Designing a minibinder against Citrobacter PmrD

A tryptophan in a strand near the N terminus marks this binding site, its indole ring accompanied by methionine, leucine and isoleucine side chains and several charged residues. The target is a signal transduction protein PmrD domain-containing protein from Citrobacter, possibly a single domain of it.

Target sequence: MEWHVKKSCCLKKTGKIYIVICDSGGSLKMLAEAQTSERVNVGDLLSPLKDALYCINLDTSRVIKIIDARQYHCDDWQRLLHLSEGK

Starting binder, 94 residues: SPLRGLLRVDESKNTNPANGRRLMRIFRENPDLNELAARAFAHALKGDYESSEFARAVTGIHRRLRRRSPFTAEEFLDALGVLRESFREAARLQ

Predicted starting complex, target first:
């Protein structure tokens, strides 16, 4: 199943990447922690490779691993944004 | 796994993409299933198909679908196979 990136942030303290992704129909939104050396942008398409691995925009050289995921809630995202801004 | 027999994917062929699209349409039309769907896909996103939590979420979805849709057990397992088969098709990319 493919996922569209709706939001993205990186926590500078930990280097961890967090994304909000949804299905093509927009009915199922997920908040995911990801690990990648790639830049992840809003509008990117994640296509499954194997297990927790996805490629970005059908480019198999640009790989992202999903570490954890949960249902998206706006409050959770706002907390992550505050952490990404804090010093 | 408690659902090993229910989650057997026929790797050889006859996955009907229409069943996968039908399943996703049902989720869009039935937002009360979104929490169960999110629990299942939280595990699927991590590649975790063996956990008891995934099994319970999938079983819960299937049970509710039978009340609202004439999805047979075979059609439901086929729809799950299509979703999982998409992962495998992408993995063949080198």
């Amino acid at each position: 199943m493919e996922w569209h990136v709706k939001k993205s942030c990186c926590l500078k303290k930990t280097g961890k990447i967090y994304i909000v992704i949804c299905d093509s129909g927009g009915s199922l939104k997920m908040l995911a922690e990801a690990q990648t050396s790639e830049r992840v942008n809003v509008g990117d398409l994640l296509s499954p490779l194997k297990d927790a691995l996805y490629c970005i925009n059908l480019d198999t050289s640009r790989v992202i691993k999903i570490i954890d995921a949960r249902q998206y809630h706006c409050d959770d995202w706002q907390r992550l944004l505050h952490l990404s801004e804090g010093k | 796994s408690p659902l090993r027999g229910l989650l057997r994917v026929d790797e050889s062929k006859n996955t009907n993409p229409a069943n996968g699209r039908r399943l996703m349409r049902i989720f869009r039309e039935n937002p009360d299933l979104n929490e169960l769907a999110a629990r299942a896909f939280a595990h699927a996103l991590k590649g975790d198909y063996e956990s008891s939590e995934f099994a319970r979420a999938v079983t819960g979805i299937h049970r509710r679908l039978r009340r609202r849709s004439p999805f047979t057990a075979e059609e439901f397992l086929d729809a799950l196979g299509v979703l999982r088969e998409s992962f495998r098709e992408a993995a063949r990319l080198q």

At the start, binder helix 3 lies against the target's strands, with F41 and L45 both touching that tryptophan, target W3. Each round mutates the current lead, the best binder so far. All structures and binding effects here are computed, and none is measured.

Round 1 combines A42F, S86L, F87M and L93S. Binder A42 rests on target A69. In helix 6, F87 lies against target P48, while S86 and L93 only graze the target. With these mutations, the binder is predicted to bind far less strongly. No reliable pose emerges. Phenylalanine may be too bulky at position 42, but its effect cannot be separated from the others.

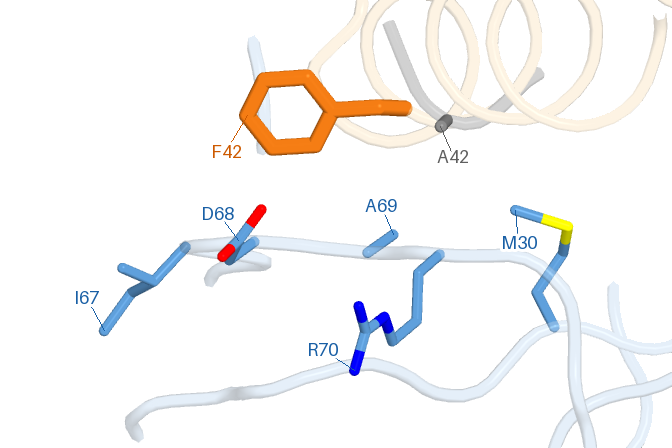
A42F near target M30, D68 and A69, with the old side chain gray, the new one orange and target residues blue. In every panel, a dashed line is a polar contact in that particular model; the text goes by what most predictions agree on, which may be fewer bonds.

Round 2 pairs F41W with G47I. Binder F41 contacts target M1, W3 and L28, and G47, in the loop after helix 3, skims target D51 and A52. Predicted affinity declines steeply. The binder cannot be placed with confidence, perhaps because either larger side chain crowds the interface.

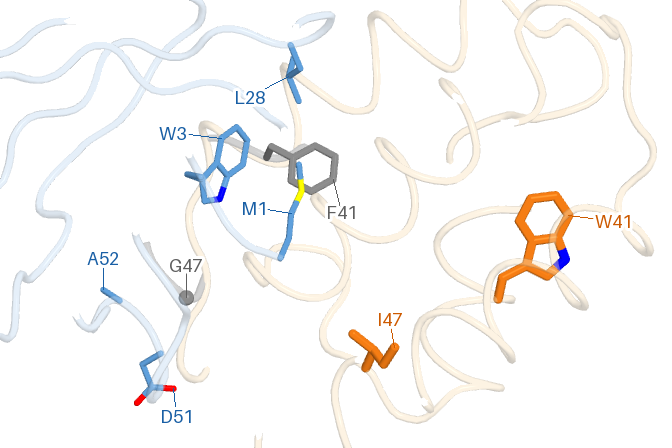
F41W and G47I laid onto the earlier pose, near target M1, W3, L28, D51 and A52.

Round 3 makes A38L, F41P, A42L and L83I. Binder A38 touches target M30 and Q71, F41 and A42 lie on target W3 and A69 respectively, and loop residue L83 meets target M1. Should these be adopted, the target is expected to be held far more weakly. Again there is no dependable pose. Proline lacks the amide hydrogen that a helix needs, making F41P a plausible suspect.

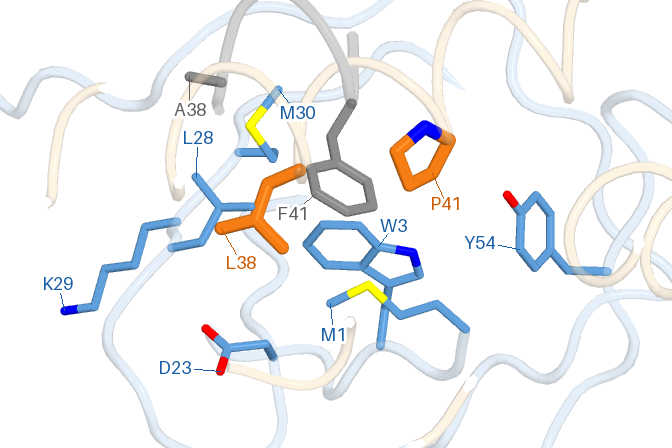
F41P and A38L laid onto the earlier pose, near target W3, L28 and M30.

Round 4 tests F87Y alone, where binder helix 6 meets target P48. The change seems to do little to predicted binding. The pose shifts and the tyrosine finds no lasting contact, suggesting that this contact is dispensable. The starting design remains the current lead.

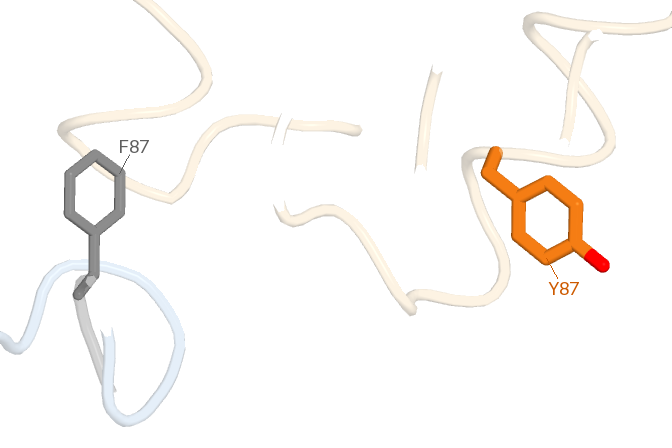
F87Y, with the old binder laid onto the new pose.

Round 5 introduces M24A, R28H, A42M and K46Y. In binder helix 2, M24 touches target M1 and D23, and R28 touches target S27. In helix 3, A42 meets target A69 and K46 forms a salt bridge with target D68. Here is what the set does: it lowers predicted affinity sharply. Tyrosine cannot keep that salt bridge, but without a trustworthy pose the cause stays open.

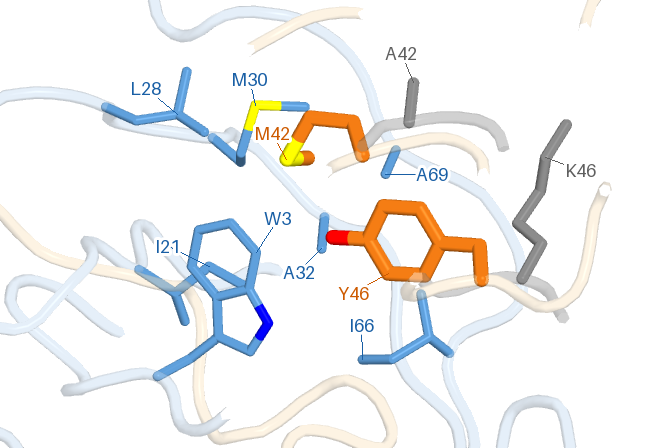
K46Y and A42M laid onto the earlier pose, near target M30, I66 and A69.

Round 6 tries A38L with A91M. Binder A38 sits on target M30 and Q71, while A91 in helix 6 brushes target L49. Bearing both, the binder is predicted to bind less strongly. In a shifted pose, L38 exchanges target M30 for L28, and M91 makes no stable contact. Leucine may push helix 3 out of place.

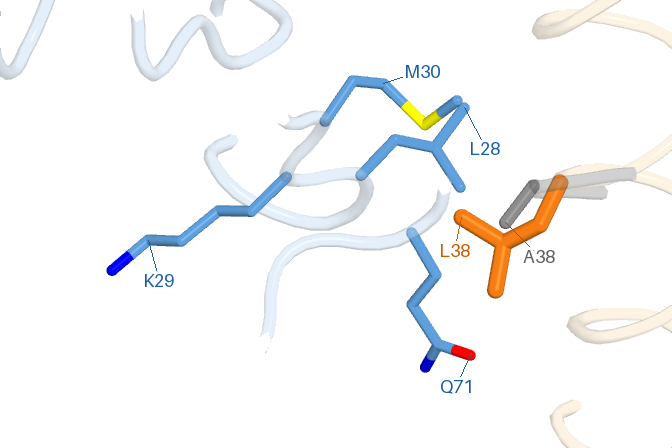
A38L beside target L28, M30 and Q71.

Round 7 makes M24D and N34H. Binder M24 lies against target M1 and D23, and N34 in helix 3 grazes target S27, L28 and Q71. Predicted affinity improves, and this becomes the current lead. The binder moves, D24 and G20 hydrogen-bond to target S27, and binder V9 reaches target M1. Since H34 touches as lightly as before, the new polar contacts seem the likelier explanation, though neither mutation is tested alone.

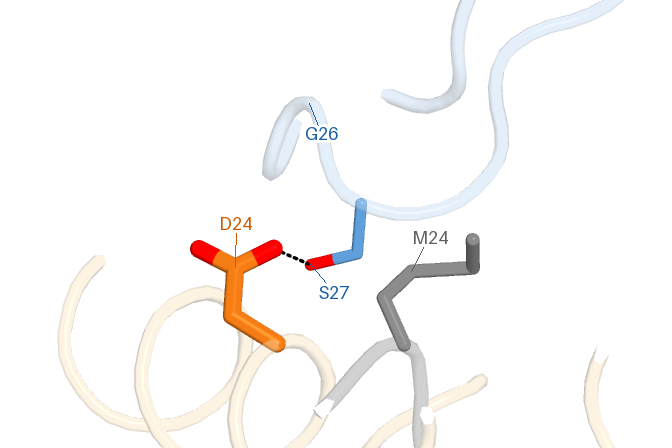
M24D near target G26 and S27, with the old binder laid onto the new pose.

Round 8 combines A37D in helix 3 with L80R in helix 5, both at positions just in reach of target L28. If they are adopted, the modelled hold on the target is far weaker. R80 gains a salt bridge with target D23 and a hydrogen bond to target S27, but the pose shifts and binder V9, G20 and L23 lose contacts. D37 presses a charge against the hydrophobic target L28, which is probably costly.

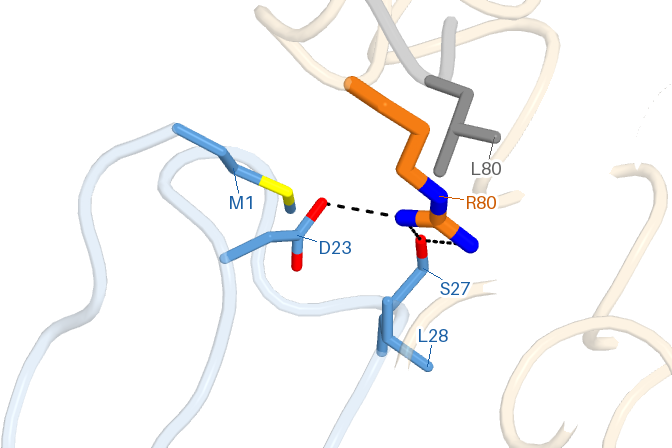
L80R with target M1, D23, S27 and L28.

Round 9 tests N14A and D24E. Binder N14 in helix 1 skims target M1 and D23 through G25, while D24 hydrogen-bonds to target S27. The pair seems to hurt predicted binding. A14 holds no contact, and in the altered pose E24 leaves target S27 for target M1, D23 and S24. Lost hydrogen bonds and charge repulsion may both contribute.

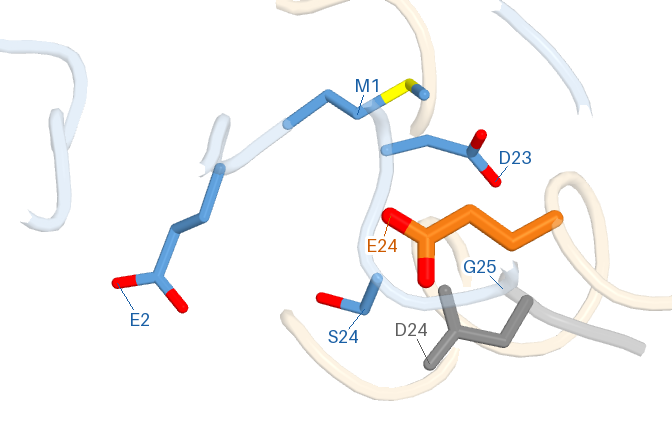
D24E near target M1, D23 and S24, with the old binder laid onto the new pose.

Round 10 brings N14L, E35P, F41M and K46R. Binder N14 grazes the target around M1, E35 grazes target Q71, F41 covers target M1, W3 and L28, and K46 pairs with target D68. Together they raise predicted affinity, and all four join the current lead. In a new pose, L14 meets target E2 and P48, and binder D10 and K13 form backbone hydrogen bonds with target P48 and M1. M41 touches target W3, L28 and M30, while R46 stays on target I67 and D68 without the salt bridge. Closer engagement of helix 1 may explain the gain. P35 sits early in helix 3, where proline is usually easier to accommodate.

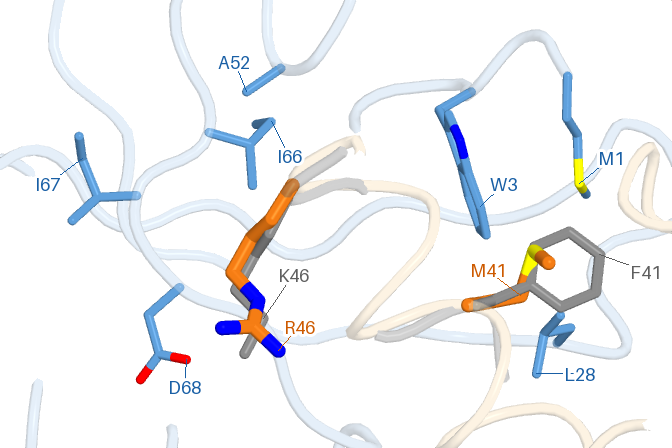
K46R and F41M among target W3, L28, I67 and D68.

Round 11 makes G5S, L14A, P35E and A42S. Binder loop residue G5 has no regular partner, L14 touches target E2 and P48, P35 brushes target Q71, and A42 rests on target A69. So mutated, the binder is predicted to bind far less strongly. S42 keeps its contact, but A14 loses touch, the pose moves, and both newly gained backbone hydrogen bonds disappear. The leucine may have been steadying helix 1.

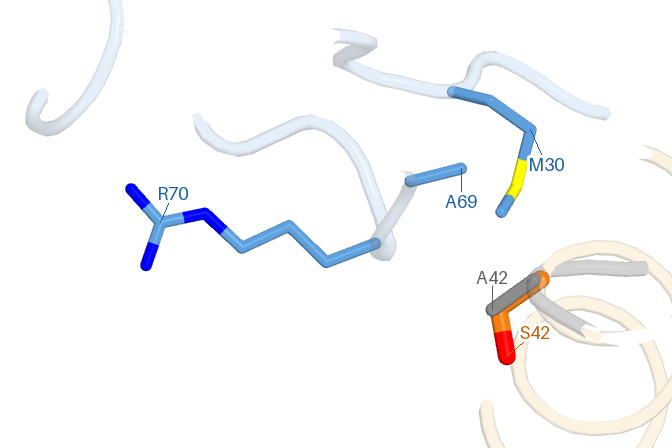
A42S beside target M30, A69 and R70.

Round 12 pairs K13N with L14S. Both binder residues touch target P48, with K13 also bonding to the backbone of target M1 and L14 meeting target E2. Predicted affinity declines from the current lead. S14 hydrogen-bonds to the backbone of target M1, but N13 disengages and binder L7, D10 and T15 lose contacts. This again suggests value in a larger nonpolar residue at position 14.

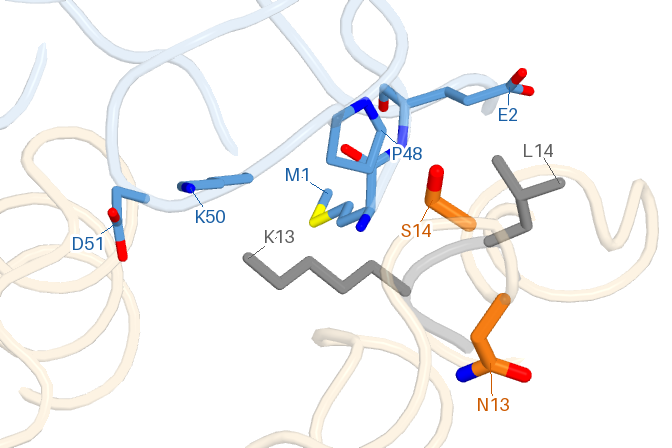
L14S and K13N near target M1, E2 and P48.

Round 13 tests R8K alone, in a binder loop that lightly touches target P48, L49 and T60. With it, the target is expected to be held more tightly, and the current lead takes it on. K8 itself has no persistent contact. The pose shifts, exchanging the backbone bonds of binder D10 and K13 for bonds from E11 and L14 to the backbones of target D51 and M1. The benefit appears indirect, and the contacts do not clearly explain it.

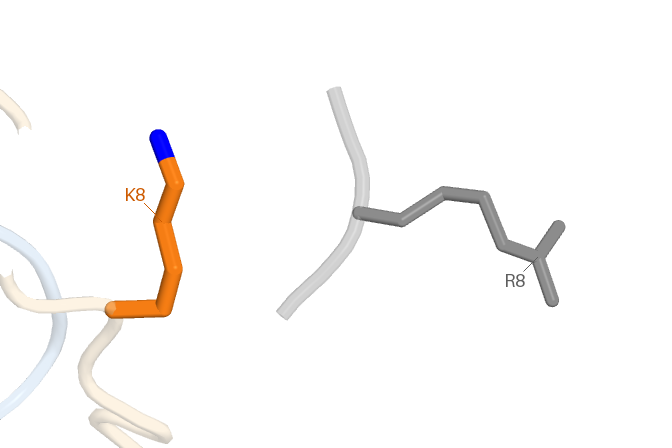
R8K, with the old binder laid onto the new pose.

Round 14 combines D24Q, A38I, M41F and R46K. Binder D24 now lies against target D23, A38 against target M30 and Q71, M41 against target W3, and R46 against target I67 and D68. These changes seem to hurt predicted binding badly. Q24 bonds to the backbone of target E2, I38 keeps its partners, F41 adds target M1 and L28, and K46 restores the salt bridge. Yet binder E11 and L14 lose their hydrogen bonds, which may outweigh the local gains.

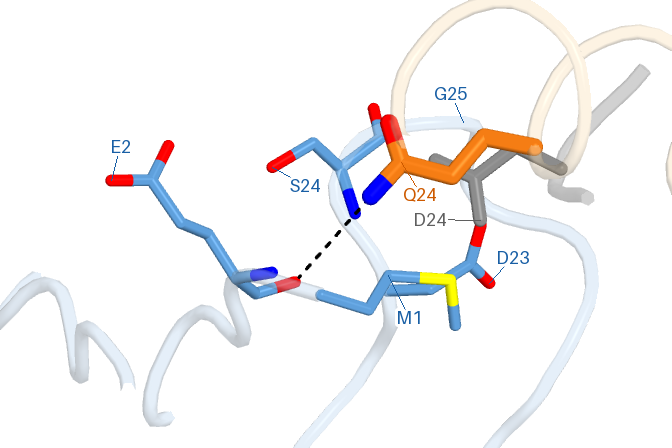
D24Q near target M1, E2, D23 and S24.

Round 15 makes S12D and A44V. Binder S12 in helix 1 has no settled contact, and A44 in helix 3 skims target D51 and Y54. Their effect is to raise predicted affinity, giving a new current lead. D12 forms a salt bridge with target K50, and binder H34 bonds to the backbone of target S27. V44 remains peripheral, so the charge pair is the more plausible cause, although it is not isolated.

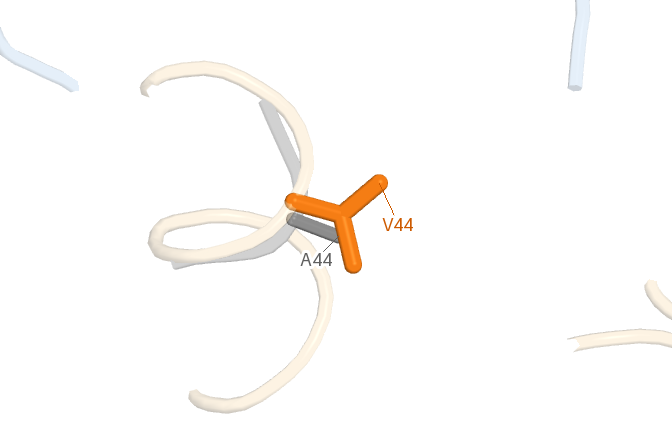
A close view of binder mutation A44V.

Round 16 introduces E11W, T15W, D24N and R46K. Binder E11 bonds to the backbone of target D51, T15 touches target P48 and L49, D24 sits near target D23 and G25, and R46 contacts target I67 through A69. Carrying these, the binder has about the same predicted strength, and the current lead stays. W11 rests on target D51, W15 and N24 hydrogen-bond to target L49 and D23, and K46 pairs with target D68. Gains and losses may cancel.

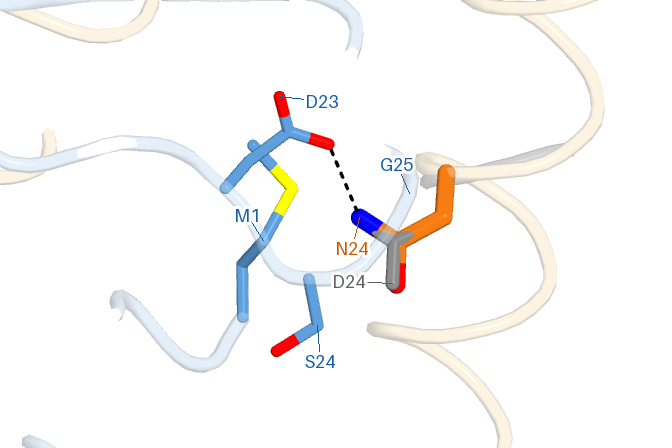
D24N beside target M1, D23 and G25.

Round 17 tries A38V and A42R, where the binder's alanines face target M30, Q71 and A69. Predicted affinity hardly departs from the current lead, which is retained. V38 keeps the same partners and R42 bonds to the backbone of target A69, but binder L45 loses target Y54 and I66. The added bond may be offset by poorer packing.

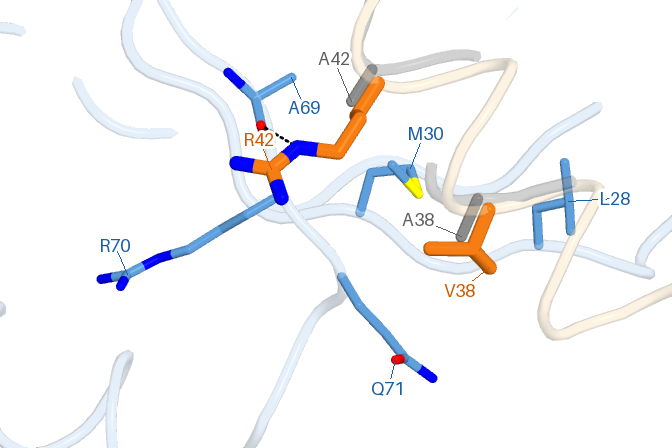
A38V and A42R against target M30, A69 and Q71.

Round 18 tests G47Y alone, at the binder loop glycine that grazes target A52. Were it adopted, the predicted grip would be far weaker. Tyrosine lies on target D51 and A52, but the pose moves, and binder E11 loses its hydrogen bond while T15 leaves target P48. The ring may displace helix 1, or the loop may need glycine's flexibility. Either would also fit G47I in round 2.

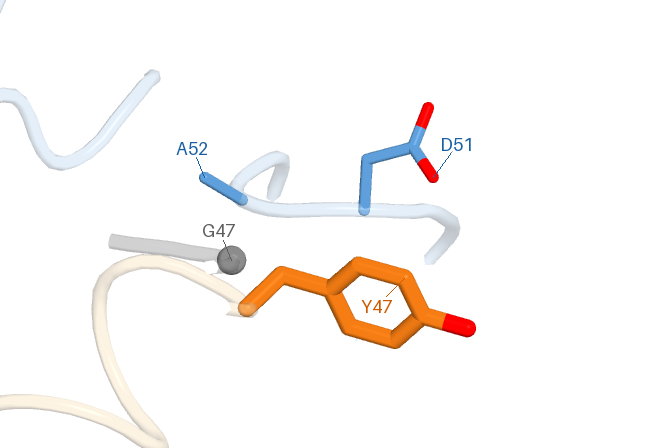
G47Y next to target D51 and A52.

Round 19 pairs A38G with V44F. Binder A38 touches target M30 and Q71, and V44 brushes target A52 and Y54. The pair seems to leave predicted binding about the same and is not kept. G38 makes only faint contact and F44 none that lasts. Binder M41 picks up target M30, perhaps compensating for the missing methyl group.

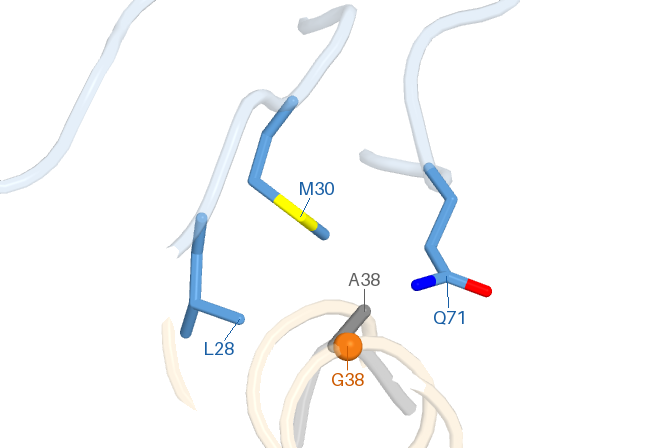
A38G near target L28, M30 and Q71.

The best design is the one from round 15, carrying R8K, S12D, N14L, M24D, N34H, E35P, F41M, A44V and K46R. Its interface is confidently modelled, and its predicted binding is far better than the starting binder's.

Final sequence: SPLRGLLKVDEDKLTNPANGRRLDRIFRENPDLHPLAARAMAHVLRGDYESSEFARAVTGIHRRLRRRSPFTAEEFLDALGVLRESFREAARLQ

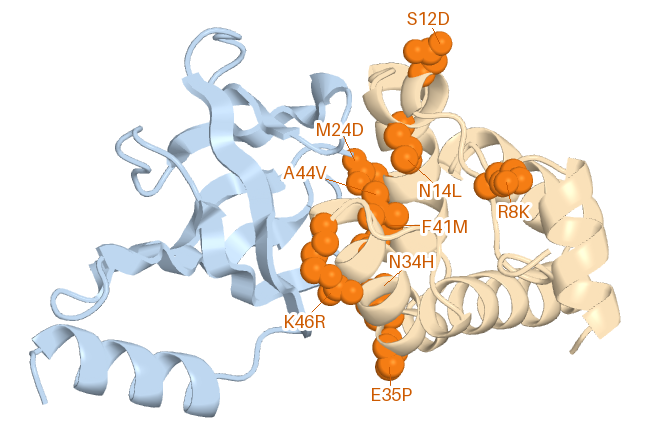
The final complex, with the target pale blue, the binder pale orange and side chains that differ from the start as orange spheres.

The predictions favor a nonpolar face on binder helix 3. L45, never mutated, reaches target W3, I21, M30, Y54, I66 and A69, while methionine at 41 covers target M1, W3 and L28. Alanines at 37, 38 and 42 complete that face, although valine or glycine at 38 and arginine at 42 are tolerated in the combinations tried. Position 46 carries arginine or lysine beside target D68 in every lead.

Around this core, the favored designs have aspartate at binder position 12 facing target K50, a hydrogen bond from E11 to the backbone of target D51, and T15 against target P48 and L49. They keep D24 and H34 near the target loop containing G25 and S27, along with leucine at 14 and lysine at 8, which may help set the pose. Of the retained mutations, only R8K is shown to help on its own.

The predictions argue against bulk at binder position 47 and, less certainly because those mutations come in groups, against proline or tryptophan at 41, a charge at 37, leucine or isoleucine at 38, and small residues at 14. They also caution against counting on a new local contact when it costs helix 1 its modelled hold on the target.